# Nanobody mutations against a Carnobacterium HMA domain-containing protein

Target, an HMA domain-containing protein from Carnobacterium: MSKVLFQIEPLECAGCAQKIANQVNTLKGIDFVKVFPQLGKILISFDSKKLSLSKVEETILQTGHPIYSKITA

Starting nanobody, numbered sequentially along the chain: ELQLVESGGGLVQAGGSLTVSCAASGRTSSIRIMGWSRQAPGKERELVALIFDDGTINYADTVKGRFTISRDNAKNTLYLQMNSLKPEDTAMYYCAADLRDDPVIDYWGQGTQVTVSG

In silico complex, binder last:
């Protein structure tokens, strides 16, 4: 499993964080997603054989949240 | 429900060491991820370290090489050993843990204050 940690703007509402998580979880190949609203961090574990990093990134952007940085493991 | 209690903070001289702890109780068998964040006065909260159930560890660049995160699975306790402390490490330190079925991590305990003088 590959892991990526995205930085976005901190989120003030749990509903906003849940919407991001729900959208990411529609993708095949996601192991888990964790959103840290107060930090603006989105942690995603995924199978890189099934799902490209660029598709994950596009999916987050479609929720209306610009990505300021990412760290891959 | 999951409960997290931080402890071990205090006043320490620059160059010194301190360990903070986080005791987890409740639904601890569901925990996949534990971690530390911190917030200094007038600054945004920042991630310090994460530890995963597969043994993977991630540190913020600002603490890499000085801090060590570890976990005692028998006691469900998370530790942060802080060495070579600097005044800029002064902050309230917060613990978090996930639940396997909950994608949102928005509660961190009350925190424990670490103050580095010097």

All structures and effects on binding described here come from computation, not from experiment.

## V104F and D106M

The starting nanobody is the first baseline. In its CDR3, Val104 rests against target Ala17 and Pro37, and Asp106 also touches Pro37. Replacing them with phenylalanine and methionine decreases predicted affinity, so neither is kept. The mutant cannot be placed reliably. Larger side chains may crowd these helical residues, but the two effects cannot be separated.

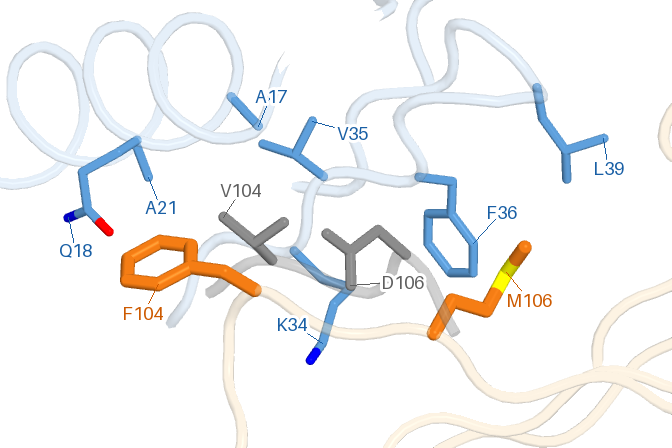
V104F and D106M, with old side chains in gray, new ones in orange and target residues, including Ala17, Gln18 and Phe36, in blue. Dashes in these pictures mark polar contacts in a single prediction; the text goes by what most predictions agree on, which may be fewer bonds.

## R32L

Leucine replaces CDR1 Arg32, which forms a salt bridge with target Asp31 and lies against target Phe32. By the model, this mutant is less likely to bind, and arginine stays. Its pose is uncertain, though losing the charge pair is a plausible cause.

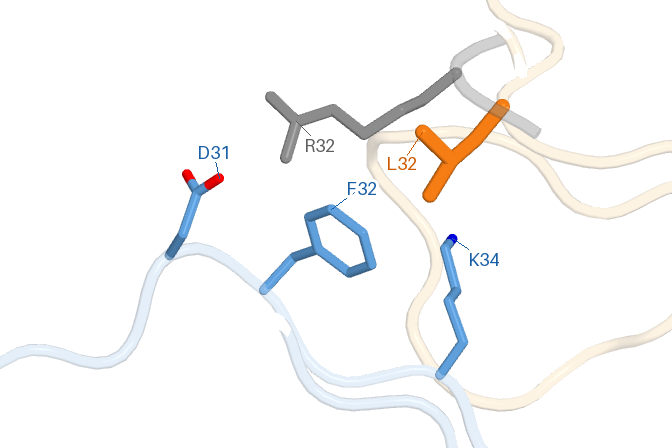
R32L beside target Asp31, Phe32 and Lys34.

## D98I

Asp98 in CDR3, which sits against target Lys34 and pairs with its charge, becomes isoleucine. Predicted affinity falls sharply, and the mutation is dropped. No dependable structure emerges, but a branched hydrocarbon would leave the lysine without its partner and might also crowd it.

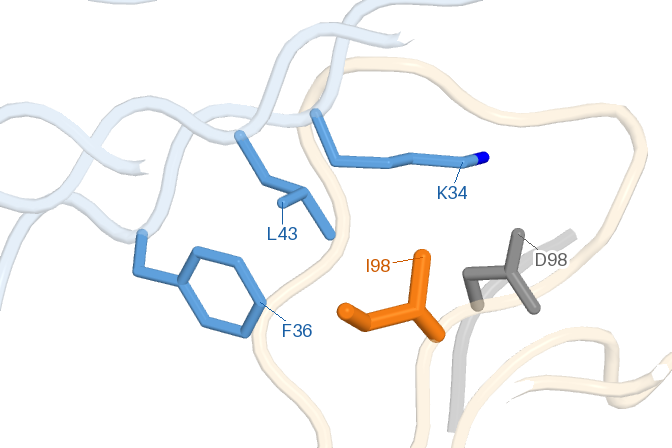
D98I with target Lys34, Phe36 and Leu43.

## R32E

This mutation reverses the charge of binder Arg32, the partner of target Asp31. It is predicted to be deleterious, leaving the baseline unchanged. Repulsion between glutamate and Asp31 would make sense, although the model settles on no binding mode that could show it.

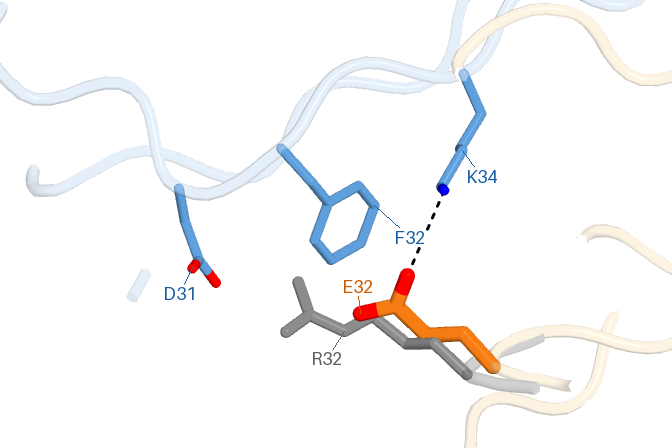
R32E near target Asp31, Phe32 and Lys34.

## D98E

Glutamate keeps the charge that binder Asp98 offers target Lys34 and extends it by a methylene. Predicted affinity decreases, so aspartate remains. There is no trustworthy pose to inspect, but the result suggests that the placement of the carboxylate matters as well as its charge.

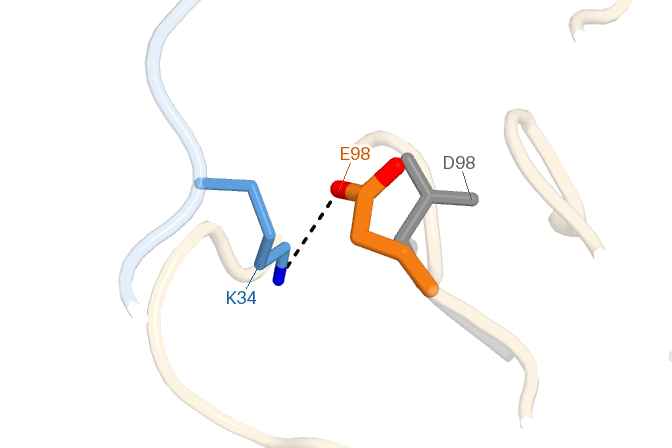
D98E and target Lys34.

## I105M

CDR3 Ile105 lies against target Lys34 and Phe36, and its backbone hydrogen-bonds to that of target Val35. Methionine here is predicted to be neutral and is not adopted. It preserves these contacts, suggesting that another hydrophobic side chain of similar size can serve. Elsewhere, binder Arg32 comes close to the like charge of target Lys34.

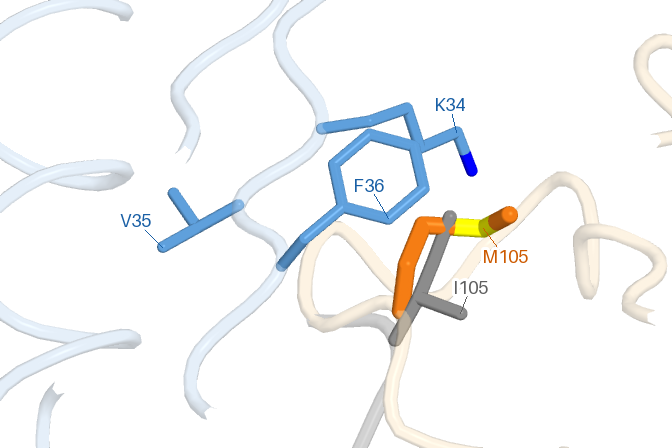
I105M alongside target Lys34, Val35 and Phe36.

## R100Y

Tyrosine replaces CDR3 Arg100, which only grazes target Lys34. Predicted affinity is essentially unchanged, and the baseline stands. The ring makes equally little contact, so this position probably contributes little to the interface.

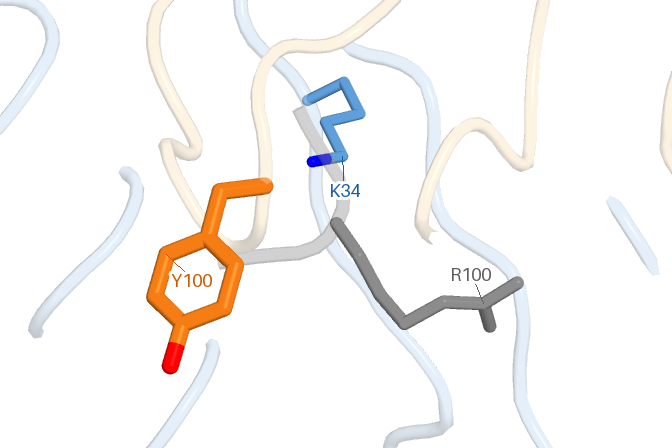
R100Y with target Lys34.

## N58F

Asn58 in CDR2 has no consistent contact with the target. Changing it to phenylalanine greatly increases predicted affinity, and this mutant becomes the baseline.

The ring settles against target Lys3, Val4, Leu5, Leu43, Ile71, Thr72 and Ala73, while binder Leu50 gains contact with Leu5. These strand residues offer a largely nonpolar surface. The likely benefit comes from burying a patch that the small, polar asparagine leaves uncovered.

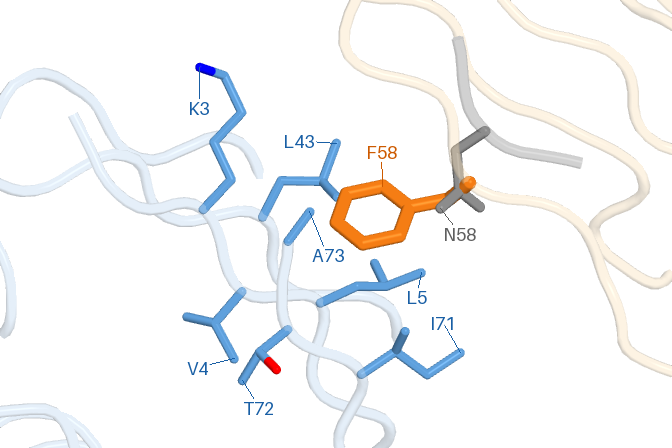
N58F among target Lys3, Val4, Leu5, Leu43, Ile71, Thr72 and Ala73.

## I33V and I57T

In the new baseline, CDR1 Ile33 touches target Phe32, Lys34 and Leu43, while CDR2 Ile57 has no lasting target contact. With valine at 33 and threonine at 57, the nanobody is more likely to bind, by the model, and both mutations carry forward.

Val33 retains only the Leu43 contact, and Thr57 stays off the target. The contacts do not explain the gain, and neither mutation can be credited alone.

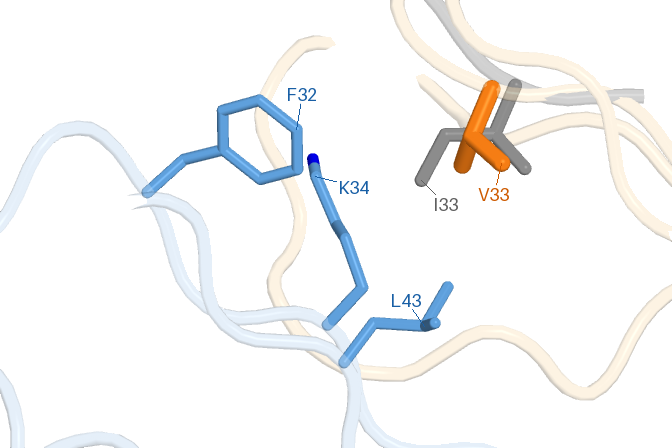
I33V with target Phe32, Lys34 and Leu43.

## F58E and V104G

Glutamate replaces binder Phe58 on the nonpolar strand patch, and glycine removes the Val104 side chain that meets target Ala17 and Pro37. The pair is predicted to be strongly deleterious and is discarded. The complex cannot be modelled with confidence. Either loss of hydrophobic contact could contribute, as could the cost of burying a charge near target Leu5 and Ile71.

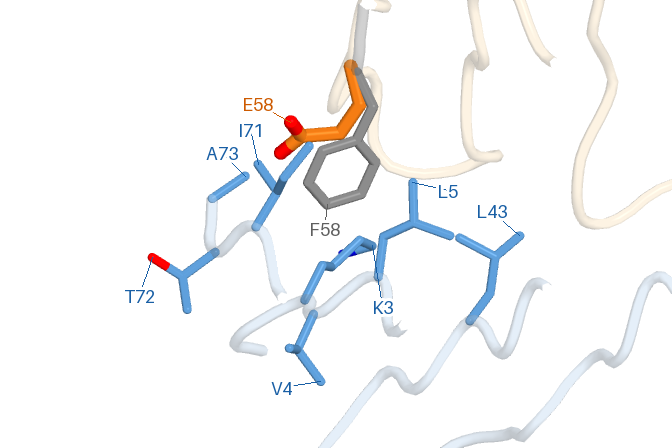
F58E laid onto the earlier design's pose, with target residues including Leu5, Leu43 and Ile71.

## D102E and I105Q

CDR3 Asp102, linked to target Lys34 by a backbone hydrogen bond, becomes glutamate. Binder Ile105, against target Lys34 and Phe36, becomes glutamine. Predicted affinity drops steeply, and the baseline holds.

The backbone hydrogen bonds at both positions survive, but Gln105 loses the side-chain packing, and binder Leu50 parts from Phe36. A polar residue may suit this aromatic surface poorly, though Glu102 could share responsibility.

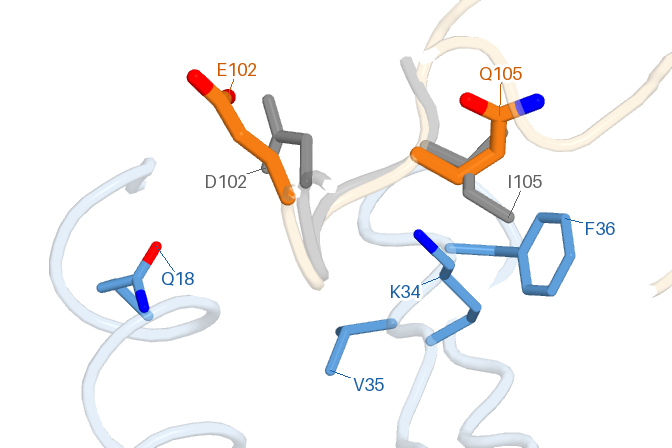
I105Q and D102E near target Gln18, Lys34, Val35 and Phe36.

## D101L

Asp101 in CDR3, only marginally in contact with target Lys34, becomes leucine. The model finds this mutant about as likely to bind as the baseline, so aspartate is retained. Leucine also just brushes Lys34, and presumably buries too little surface to help.

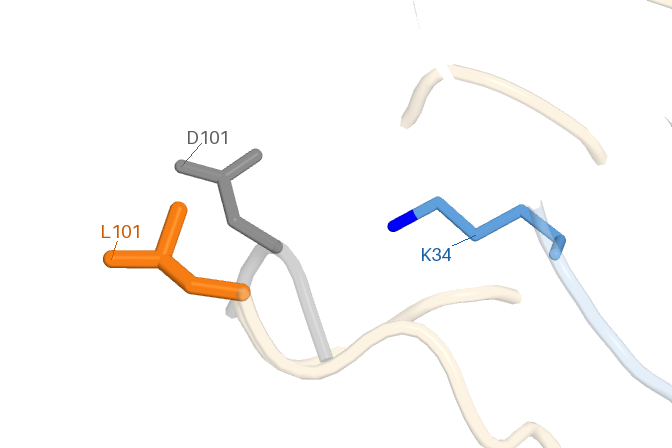
D101L and target Lys34.

## D98A

Alanine removes the carboxylate that binder Asp98 presents to target Lys34. The mutation lowers predicted affinity and is set aside. Ala98 still touches the lysine, but the salt bridge is gone. Together with the isoleucine and glutamate mutants, this points to a preference for a short, acidic side chain.

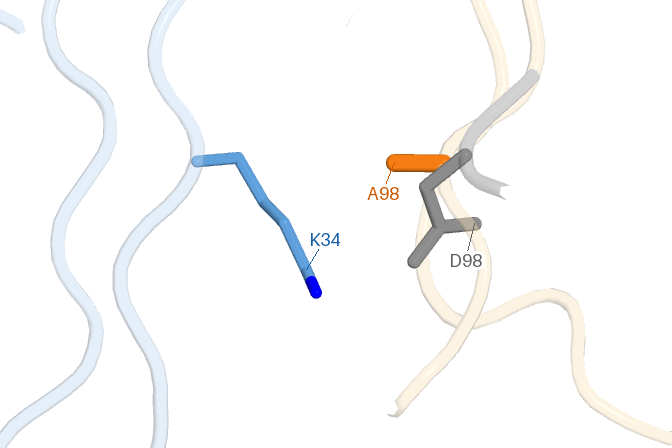
D98A beside target Lys34.

## F58W

Tryptophan enlarges the ring of binder Phe58, which spans the strand patch around target Leu5, Leu43 and Ile71. By the model, binding becomes less likely, so phenylalanine stays.

Trp58 reaches only Leu5 and Ile71, and binder Leu50 loses contact with target Leu5, Phe36 and Leu43. The larger ring seems to fit less closely and to disturb the packing next to it.

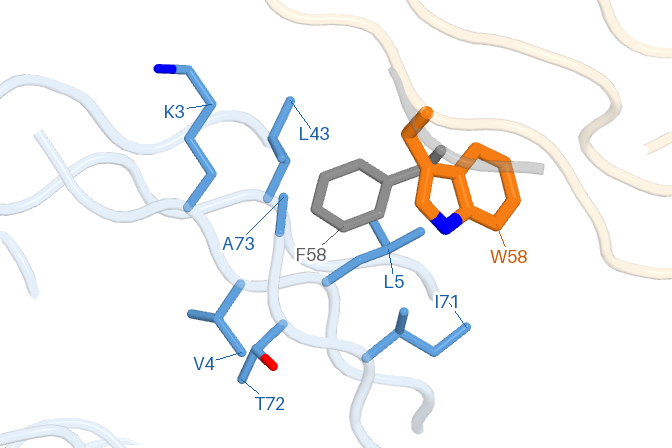
F58W with target residues including Lys3, Leu5, Leu43 and Ile71.

## R32L with Val33, Thr57 and Phe58

Leucine again replaces binder Arg32, which in this baseline still pairs with target Asp31 and touches target Phe32. Predicted affinity decreases greatly, and the mutant is rejected.

Leu32 contacts target Phe32 and Lys34 but cannot form the salt bridge. Binder Leu50 also loses target Phe36 and Leu43, and binder Val104 loses target Pro37. The charge pair may therefore help seat the wider interface.

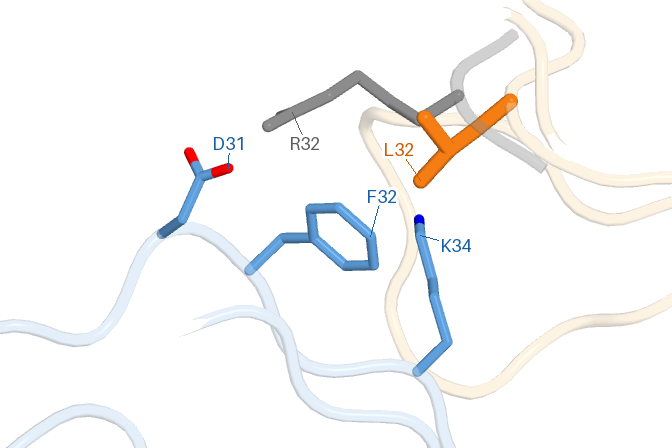
R32L with target Asp31, Phe32 and Lys34.

## F52V

CDR2 Phe52, which lies against target Lys3, Phe32 and Leu43, shrinks to valine. The mutation is predicted to be beneficial and joins the baseline.

Val52 keeps Lys3 and Phe32 but gives up Leu43. Binder Val33 gains target Phe32, and framework Ser37 gains target Leu39. Meanwhile, binder Leu50 loses Leu43, and binder Phe58 loses target Val4 and Thr72. Less bulk may let the surfaces settle together differently, although this mixed exchange offers no clear explanation.

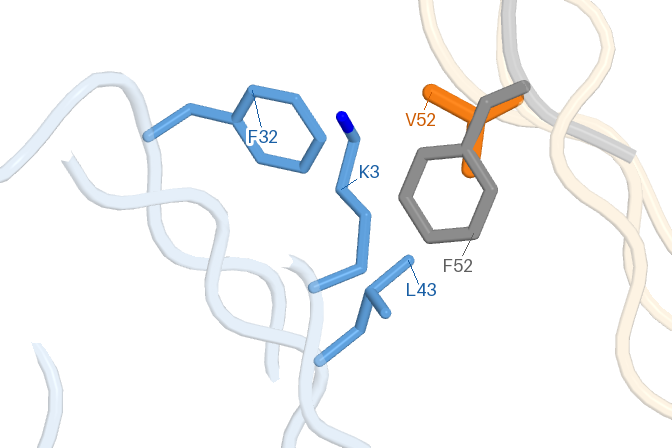
F52V near target Lys3, Phe32 and Leu43.

## D98Y and I105D

Tyrosine replaces binder Asp98, the charge partner of target Lys34, while aspartate replaces binder Ile105 beside target Lys34 and Phe36. The result is far less likely to bind, by the model, and neither mutation is kept.

Tyr98 touches Lys34 and Phe36 without a salt bridge. Asp105 loses its packing and the backbone link to target Val35, making a backbone hydrogen bond to Lys34 instead. Binder Asp106 now pairs with that lysine, and binder Val104 leaves target Pro37. CDR3 appears to rearrange, with new polar contacts that fail to make up for those lost.

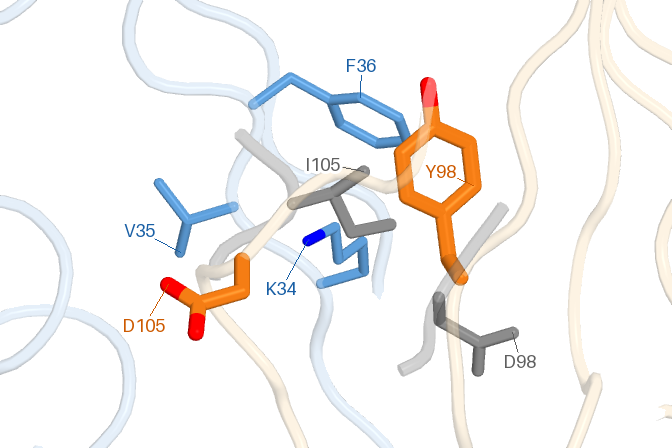
I105D and D98Y alongside target Lys34, Val35 and Phe36.

## D101T and V104M

Binder Asp101, which skims target Lys34, becomes threonine. Binder Val104, now against target Ala17, Gln18 and Pro37, becomes methionine. A large decrease in predicted affinity follows, so the baseline is retained.

Thr101 makes no stable contact, and Met104 keeps Ala17 and Gln18 but loses Pro37. The salt bridges from binder Arg32 and Asp98 both break, although binder Asp106 gains one with Lys34. The longer methionine may displace the loop, but its effect is not isolated from that of threonine.

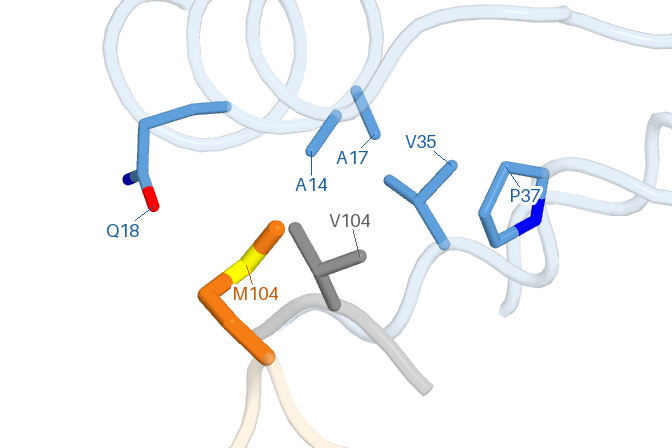
V104M among target Ala14, Ala17, Gln18, Val35 and Pro37.

## R32F

Phenylalanine takes the place of binder Arg32, next to target Asp31 and Phe32. The model predicts a strongly deleterious effect, and arginine remains.

The new ring touches the target's Phe32 but offers Asp31 no charge partner. Despite some added contacts elsewhere, binder Val33, Ser37 and Pro103 lose target Phe32, Leu39 and Val33, respectively. As with leucine and glutamate, the missing positive charge is the likeliest cause.

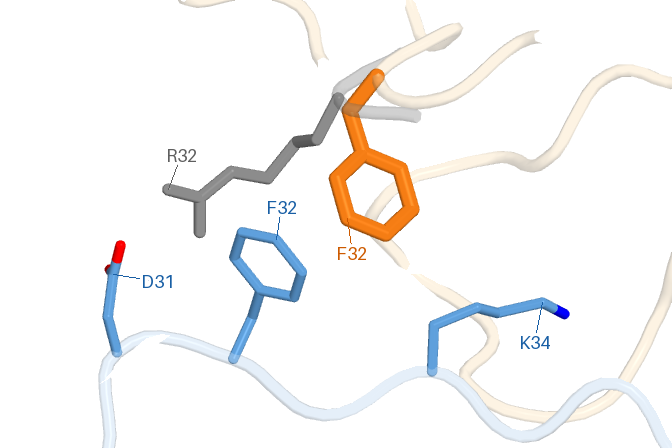
Binder mutation R32F beside target Asp31, Phe32 and Lys34.

## The design with I33V, F52V, I57T and N58F

The best design overall has a confidently modelled interface and much higher predicted affinity than the start.

Its sequence is: ELQLVESGGGLVQAGGSLTVSCAASGRTSSIRVMGWSRQAPGKERELVALIVDDGTTFYADTVKGRFTISRDNAKNTLYLQMNSLKPEDTAMYYCAADLRDDPVIDYWGQGTQVTVSG

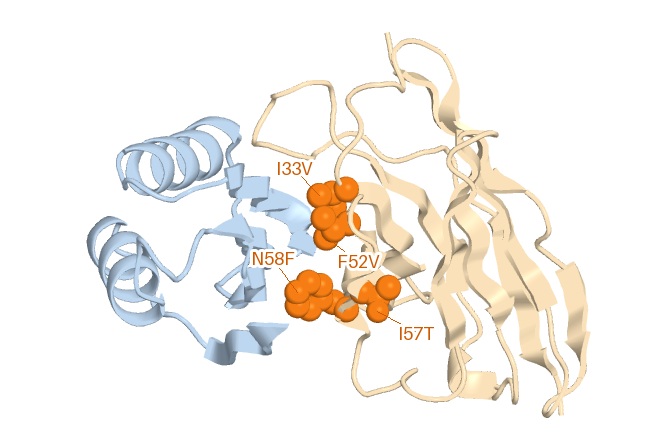
The whole final complex, with the target in pale blue, the binder in pale orange and side chains that differ from the start as orange spheres.

## What this target wants from a binder

The predictions favor phenylalanine at binder position 58, covering the strand patch around target Leu5, Leu43 and Ile71. Asparagine leaves that patch unused, and tryptophan appears too large. Nearby, they prefer valine to phenylalanine at 52, and support Val33 and Thr57 as a pair.

They also favor keeping the salt bridges from binder Arg32 to target Asp31 and from binder Asp98 to target Lys34. Every replacement tried at either position lowers predicted affinity, even glutamate for aspartate.

In CDR3, the preferred model pairs the backbones of Pro103 and Ile105 with target Val35. Binder position 105 accepts isoleucine or methionine against target Phe36, and compact Val104 fits by target Ala17 and Pro37. Polar residues at 105 and size changes at 104 look best avoided, though that evidence comes only from double mutants. Single mutations at binder positions 100 and 101 make little predicted difference. Framework Arg45, Leu47 and Trp108 contact target Leu39, and binder Asp54 pairs with target Lys3, but their importance is untested.